# Reshaping a nanobody against a bleomycin resistance protein

The surface that this nanobody covered on the Leeuwenhoekiella bleomycin resistance protein ran from the side of a helix across neighboring strands to an acidic loop. It mixed hydrophobic side chains with charged ones and with backbone groups available for hydrogen bonds.

Target sequence: MSASNTDYLAQIIPILPVKDVLEALEFYIKKLGFELVFIDEERQPRYAGIRRNNIALHLQWHEASEWEQDKNRPMLRIQVQGIENLYKKYQLMGVFHNHTSLEEKPWGTLEFAFYDPFKNGLIFYAEA

Starting nanobody: QVQLQESGGGLVQAGGSLRLSCAASGTIPSLYVMGWYRQAPGKEREFVAAIILKDIITYADSVKGRFTISRDNAKNTVYLQMNSLKPEDTAVYYCAVRLVRGRSERIYYYWGQGTQVTVSS

This is the structural model for those sequences.
Amino acid sequence: MSASNTDYLAQIIPILPVKDVLEALEFYIKKLGFELVFIDEERQPRYAGIRRNNIALHLQWHEASEWEQDKNRPMLRIQVQGIENLYKKYQLMGVFHNHTSLEEKPWGTLEFAFYDPFKNGLIFYAEA
Amino acid sequence: QVQLQESGGGLVQAGGSLRLSCAASGTIPSLYVMGWYRQAPGKEREFVAAIILKDIITYADSVKGRFTISRDNAKNTVYLQMNSLKPEDTAVYYCAVRLVRGRSERIYYYWGQGTQVTVSS
Repeated sequence: MSASNTDYLAQIIPILPVKDVLEALEFYIKKLGFELVFIDEERQPRYAGIRRNNIALHLQWHEASEWEQDKNRPMLRIQVQGIENLYKKYQLMGVFHNHTSLEEKPWGTLEFAFYDPFKNGLIFYAEA
Repeated sequence: QVQLQESGGGLVQAGGSLRLSCAASGTIPSLYVMGWYRQAPGKEREFVAAIILKDIITYADSVKGRFTISRDNAKNTVYLQMNSLKPEDTAVYYCAVRLVRGRSERIYYYWGQGTQVTVSS
């Protein structure tokens, strides 16, 4: 076995636009179980990093005028171990929309999805 | 450097209450997370409660509704009010501070020495 190539892509960190970084931190930490990794400042933050297990996300402030327009927001697919337990926890946190349910999909996954308060889409899935 | 001193542990009967305190001293950045962890004999250290920034508070499911974390910013002290204690709450309780550094993805903890909580039936 020869020495392996020393370069490779190691991680991707989506940057989610948010109207208010402190509000986003409260949602992701209290409701979704993320932990704060870093924040640029405490009083009026414009950028923060969060993580849950191996999933890291960044939260970026976007100015108020962006939220008066119908803009496409990121959609994330997040692979989960123990998706039934995660579904029950998030259901108890009251974060689901009217038709959110844990469903088997034609492409062979078990999934549920909802939006954060800033219209970023979160799809949690597991292989069926 | 951050130094942490826990106090308030002891022996208490099931159903009783204790209040833990953790005083932080030394060079303390304004951007940090303060919390409580516990470790029972033969088990891994587990999360109990934390205050993030000024007022984001989280609890482990096992203590929610029974424990209350609070902070006195003037004294750099965090408290854990533990009510309705059960024998399974028996553990060494550790105060911890996490430093929030720039945009580093590294997470750093400073730990106290721990204080023993023993809940008898």

Each round made one or two replacements in the template, meaning the best design up to that point. Every structure and every effect on binding described here was computed rather than measured. Residues are numbered sequentially along each chain, not by an antibody scheme, and CDR1, CDR2 and CDR3 are the nanobody's binding loops.

## Round 1: G102->R

Following G102->R in CDR3, the target was predicted to be bound less well than by the template. The glycine had only grazed target F38 and I39, whereas arginine lay against target D40 and hydrogen-bonded to its backbone. Binder E105 also reached target I13. These added contacts did not explain the decline, though the loop may have needed glycine's flexibility.

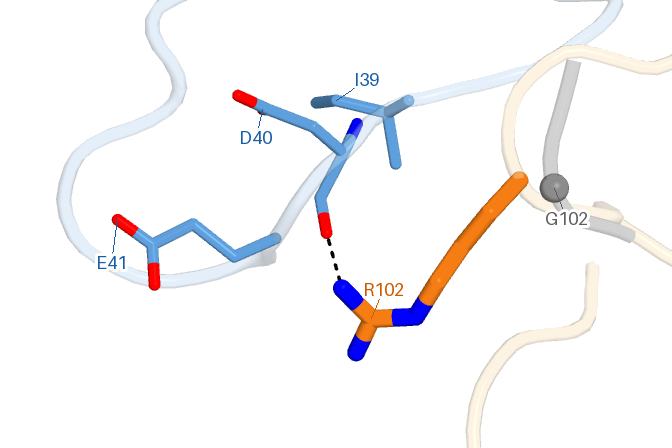
G102->R near target I39, D40 and E41, with the old side chain gray, the new one orange and target residues blue. Dashes in these pictures mark polar contacts in a single prediction; the text goes by what most predictions agree on, which may be fewer bonds.

## Round 2: S30->A

S30->A was tried in CDR1, and modelled binding held about steady. Serine and alanine both just brushed target E42, suggesting that the hydroxyl contributed little in this design. Binder E105 gained contact with target I13, but the template stayed unchanged.

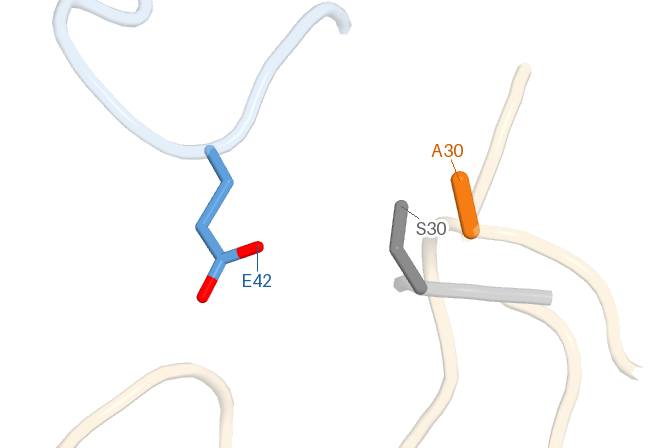
S30->A beside target E42.

## Round 3: I52->L

I52->L in CDR2 produced far looser predicted binding than the template. Isoleucine had rested against target I29 and L36, between helix and strand, and the variant could not be placed reliably. Leucine is similarly hydrophobic but branches farther from the backbone, so shape probably mattered here.

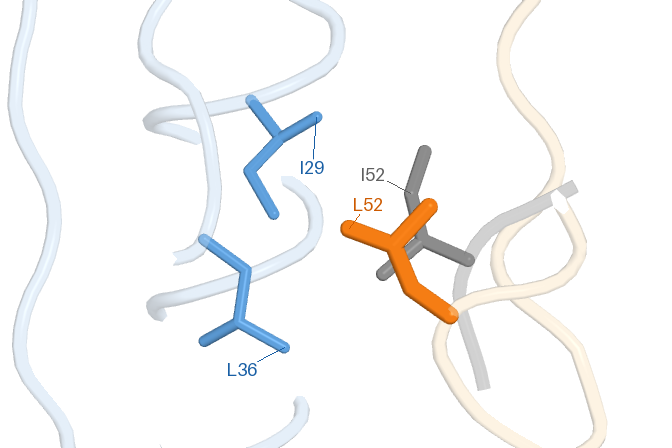
I52->L beside target I29 and L36.

## Round 4: L31->P

L31->P in CDR1 was predicted to render the binder much less potent at binding than the template. Leucine had lain against target I39, E41 and E42, and no dependable arrangement emerged with proline. Its short ring restricts the backbone, which may have suited the loop poorly in this design.

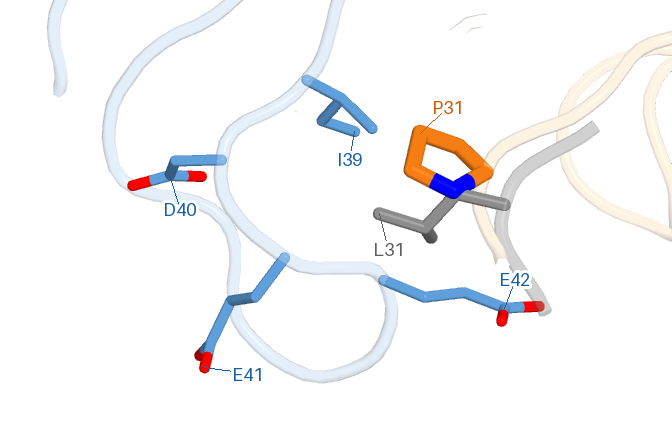
L31->P laid onto the earlier design's pose, near target I39, D40, E41 and E42.

## Round 5: T58->N and R101->S

Following T58->N in CDR2 and R101->S in CDR3, the target was expected to be bound less well than by the template. Both old side chains had been peripheral, the threonine skimming target I29 and the arginine target F38. The variant's placement was uncertain, and neither replacement could be blamed alone.

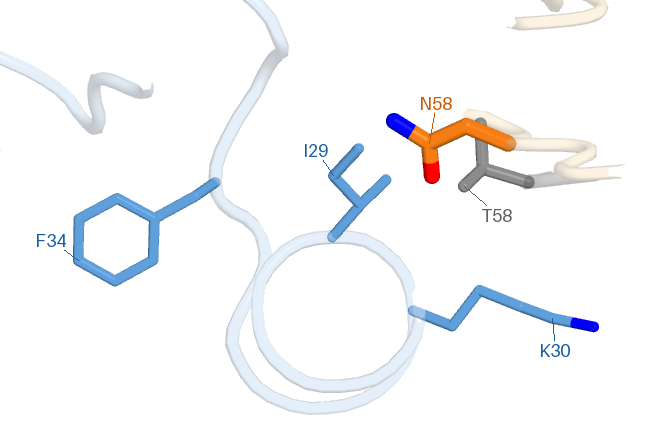
T58->N near target I29, K30 and F34.

## Round 6: S104->Y

S104->Y was tried in CDR3, and computed binding dropped. Serine had made only glancing contact with target V37 and F38. A bulky aromatic ring may have been hard to accommodate there, but no trustworthy complex was available to confirm that.

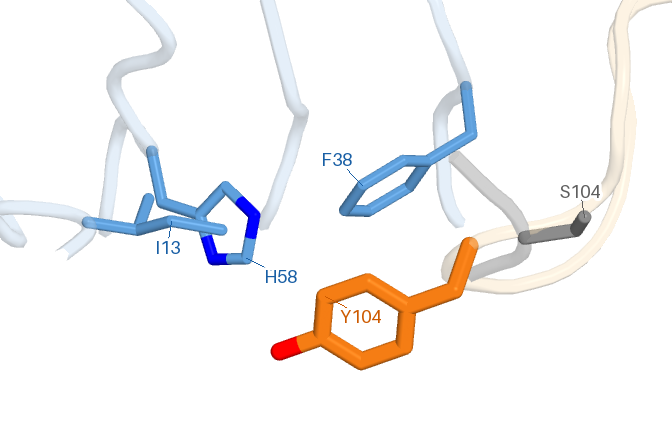
S104->Y near target I13, F38 and H58.

## Round 7: L31->N and K54->N

L31->N in CDR1 with K54->N in CDR2 produced much looser predicted binding than the template. Leucine had covered target I39, E41 and E42, lysine had grazed E42, and the variant had no well-defined placement. Losing a nonpolar surface, or a positive charge beside the acidic loop, could each have contributed.

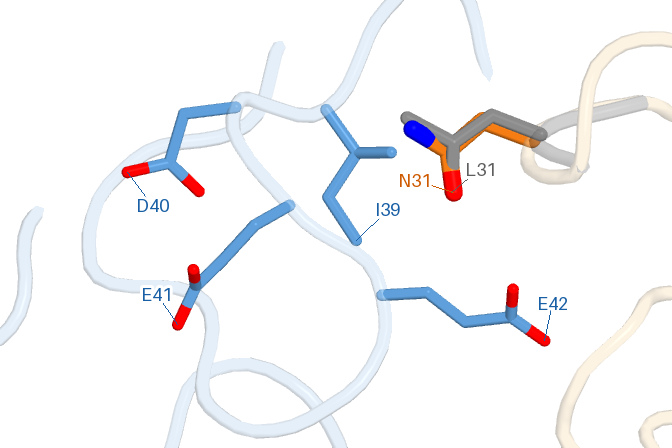
L31->N laid onto the earlier design's pose, near target I39, D40, E41 and E42.

## Round 8: I56->M

I56->M in CDR2 was predicted to render the binder more potent at binding than the template. Isoleucine had sat against L25, I29 and K30 of the target helix, while methionine met L25, E26 and I29. Its longer, unbranched chain perhaps followed the helix surface more comfortably. A backbone hydrogen bond also appeared between binder K54 and target E42. This variant became the template.

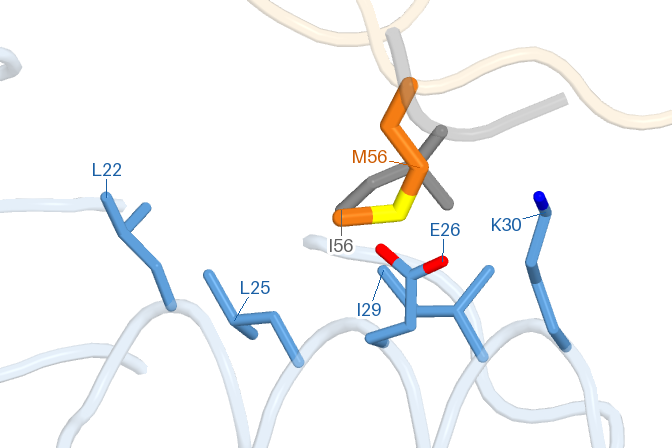
I56->M beside target L22, L25, E26, I29 and K30.

## Round 9: L31->P and T58->N

Following L31->P in CDR1 and T58->N in CDR2, the target was predicted to be bound better than by the template. Proline rested on target I39, where leucine had been contacting E41 and E42. Asparagine reached target K30, whereas threonine had lacked a stable partner. Binder S30 gained a hydrogen bond to target E42, and binder I107 met target R51. In exchange, binder M56 left target I29, and binder E105 lost a salt bridge to target R51.

Both replacements were carried forward. Each had appeared in a poorer variant before, so their effects apparently depended on the surrounding sequence, perhaps on each other or on M56.

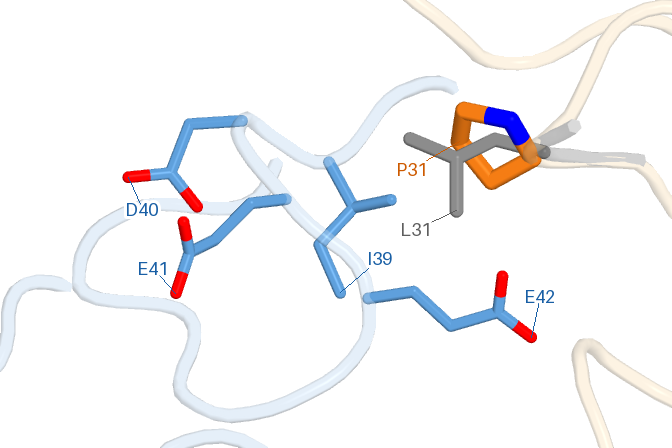
L31->P beside target I39, D40, E41 and E42.

## Round 10: K54->E and M56->I

K54->E and M56->I were tried together in CDR2, and modelled binding fell. Glutamate lost the backbone hydrogen bond that lysine had made with target E42, and isoleucine kept target L25 but traded E26 for K30. Binder E105 also left target I13. Repulsion from the acidic loop was one plausible cause, and undoing round 8 was another.

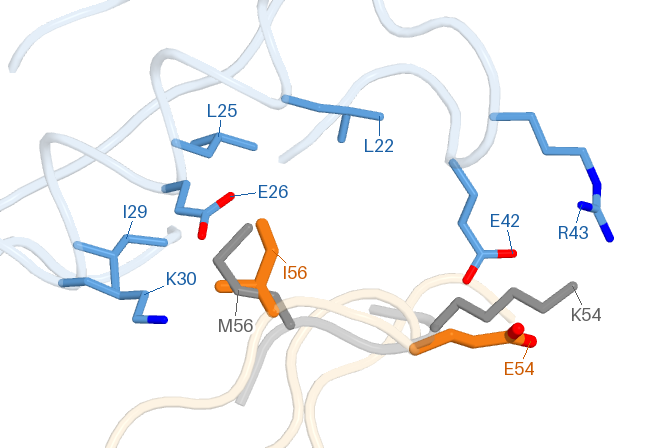
K54->E and M56->I, with target residues including L25, E26, K30 and E42.

## Round 11: R98->N and R103->M

R98->N and R103->M in CDR3 produced far looser computed binding than the template. R98 had formed a salt bridge with target E35 and a hydrogen bond to the backbone of target L36, but the short, neutral asparagine merely brushed L36. Methionine preserved R103's contacts with target F38 and Y47, making position 98 the likelier cause, though it was not isolated.

Binder Y32 gained contacts with target I39 and E42, while binder P31 lost I39 and binder S30 and L53 lost E42.

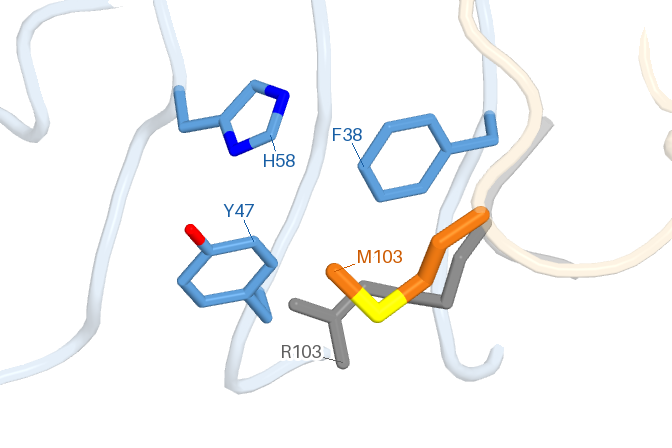
R103->M beside target F38, Y47 and H58.

## Round 12: I52->Y and K54->Q

I52->Y and K54->Q in CDR2 were predicted to leave the binder far less potent at binding than the template. Tyrosine kept isoleucine's contact with target I29 and added L36, and binder P31 reached target E42. Glutamine, however, lost lysine's backbone hydrogen bond with E42. That loss or an awkward fit of the larger ring may have outweighed the gains.

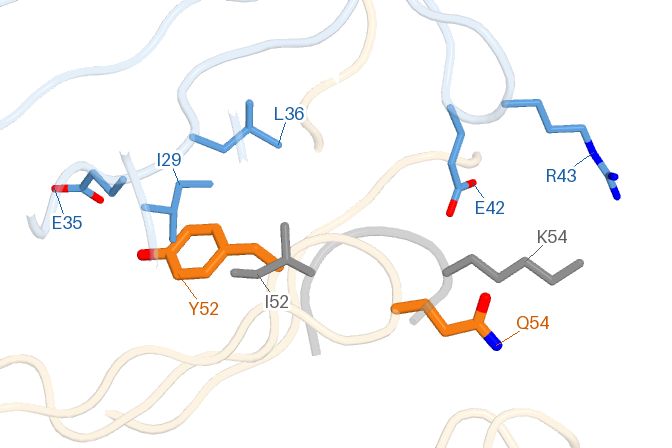
I52->Y and K54->Q, with target I29, E35, L36, E42 and R43.

## Round 13: S30->G

Following S30->G in CDR1, the target was expected to be bound about as well as by the template, which was retained. Glycine gave up serine's hydrogen bond to target E42. Meanwhile, target R51 exchanged its contact with binder I107 for a salt bridge with binder E105. As in round 2, the hydroxyl seemed dispensable.

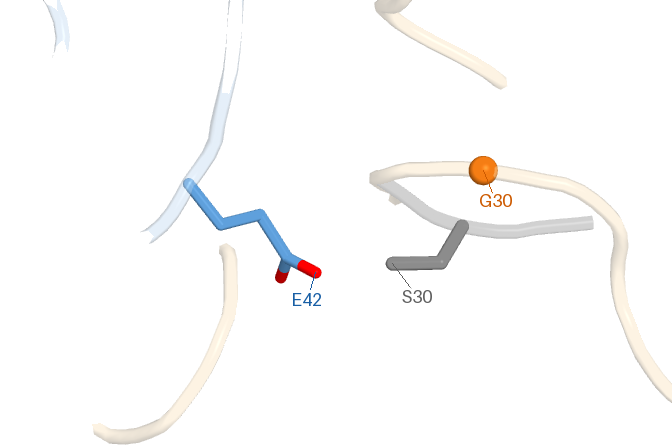
S30->G beside target E42.

## Round 14: V100->M and E105->W

V100->M and E105->W were tried in CDR3, and predicted binding dropped sharply. Valine had nestled against target L36 and V37, its backbone hydrogen-bonded to that of I39. Glutamate had contacted target I13, with a backbone hydrogen bond to R51 and a hydrogen bond to H58. The variant could not be positioned with confidence, and either larger side chain might have disrupted this close fit.

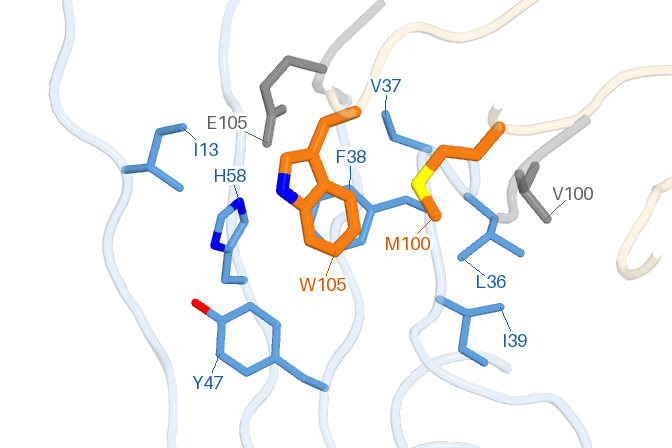
V100->M and E105->W laid onto the earlier design's pose, with target residues including I13, L36, V37, I39 and H58.

## Round 15: V33->L

V33->L in CDR1 produced much looser modelled binding than the template. Both side chains scarcely reached target L36. Binder P31, I52 and E105 gained contacts with target E42, L36 and R51 respectively, while binder I107 lost R51. The contacts did not account for so large a decline.

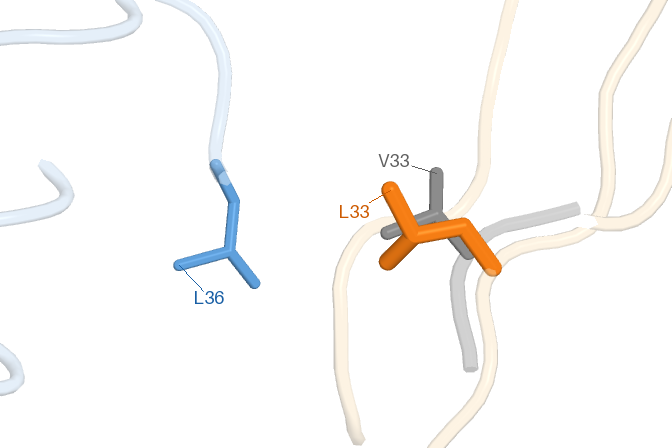
V33->L near target L36.

## Round 16: P31->K and R106->S

P31->K in CDR1 and R106->S in CDR3 were predicted to make the binder far less potent at binding than the template. Where proline had rested on target I39, lysine hydrogen-bonded to the backbones of I39 and D40 and lay against E42. Serine lost arginine's faint contact with target V37.

Binder S30 and K54 lost their hydrogen bonds with target E42, binder V100 shifted its packing from target V37 to I39, and binder Y109 hydrogen-bonded to target E35. New polar bonds must repay the cost of shedding water, and these may not have done so.

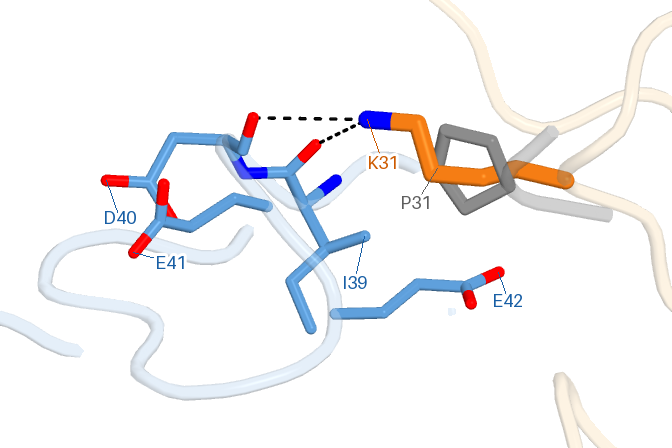
P31->K beside target I39, D40, E41 and E42.

## Round 17: R98->K

Following R98->K in CDR3, the target was predicted to be bound better than by the template, and the replacement was carried forward. Like arginine, lysine formed a salt bridge with target E35 and a hydrogen bond to the backbone of target L36. The unchanged contacts left the gain unexplained, although lysine's smaller charged tip may have fitted more easily.

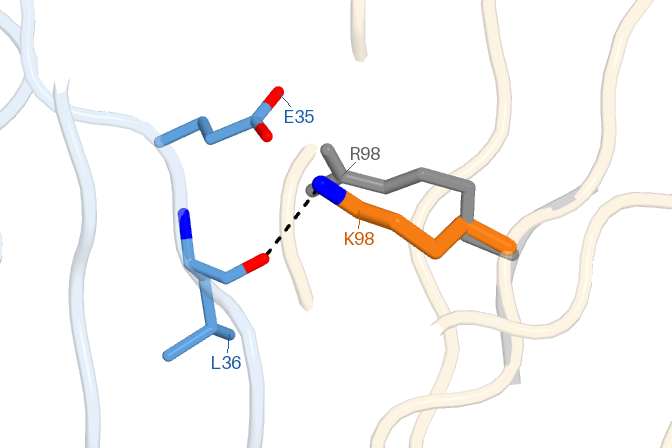
R98->K beside target E35 and L36.

## Round 18: R101->Y

R101->Y was tried in CDR3, and computed binding fell below that of the new template. Arginine and tyrosine both only skimmed target I39, so the contacts offered no explanation. Losing a positive charge near an acidic surface was a possibility that also fitted round 5.

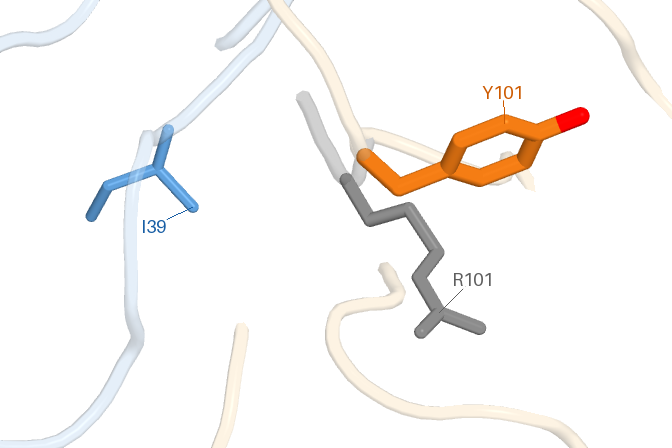
R101->Y near target I39.

## The resulting design

The best design came from round 17 and carried L31->P, I56->M, T58->N and R98->K. It was predicted to bind far better than the starting nanobody, with moderate confidence in its modelled interface.

Final nanobody: QVQLQESGGGLVQAGGSLRLSCAASGTIPSPYVMGWYRQAPGKEREFVAAIILKDMINYADSVKGRFTISRDNAKNTVYLQMNSLKPEDTAVYYCAVKLVRGRSERIYYYWGQGTQVTVSS

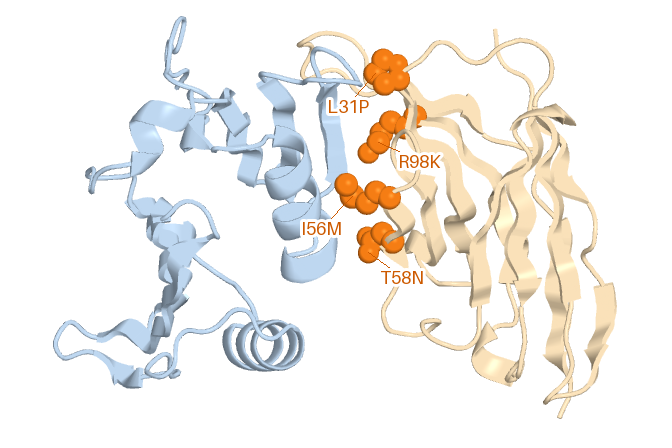
The whole final complex, with the target pale blue, the binder pale orange and side chains that differ from the start as orange spheres.

## What this target wanted from a binder

Along the target helix, the predictions favored a flexible, nonpolar M56 against target L25 and E26, with binder I52 and N58 against I29. Binder L53 covered target L36 and I39. Toward the acidic loop, binder K54 made a backbone hydrogen bond with target E42, and binder P31 met I39 and E42, though proline was favored only alongside M56 and N58.

Across the strands, the predictions favored a positive side chain at binder position 98, lysine above arginine, to engage target E35 and the L36 backbone. The best design also kept a compact V100 against target L36 and V37 with its backbone paired to I39, a long R103 over target F38 and Y47, and an acidic E105 beside target I13, R51 and H58.

The predictions disfavored leucine at binder positions 33 and 52, tyrosine at 101 and 104, and arginine at 102. Paired replacements that removed the positive charge at 54 or 98, or enlarged 100 and 105, also fared poorly, whereas position 30 tolerated other small residues. Overall, they appeared to favor well-fitting shapes and matching charges over simply adding contacts.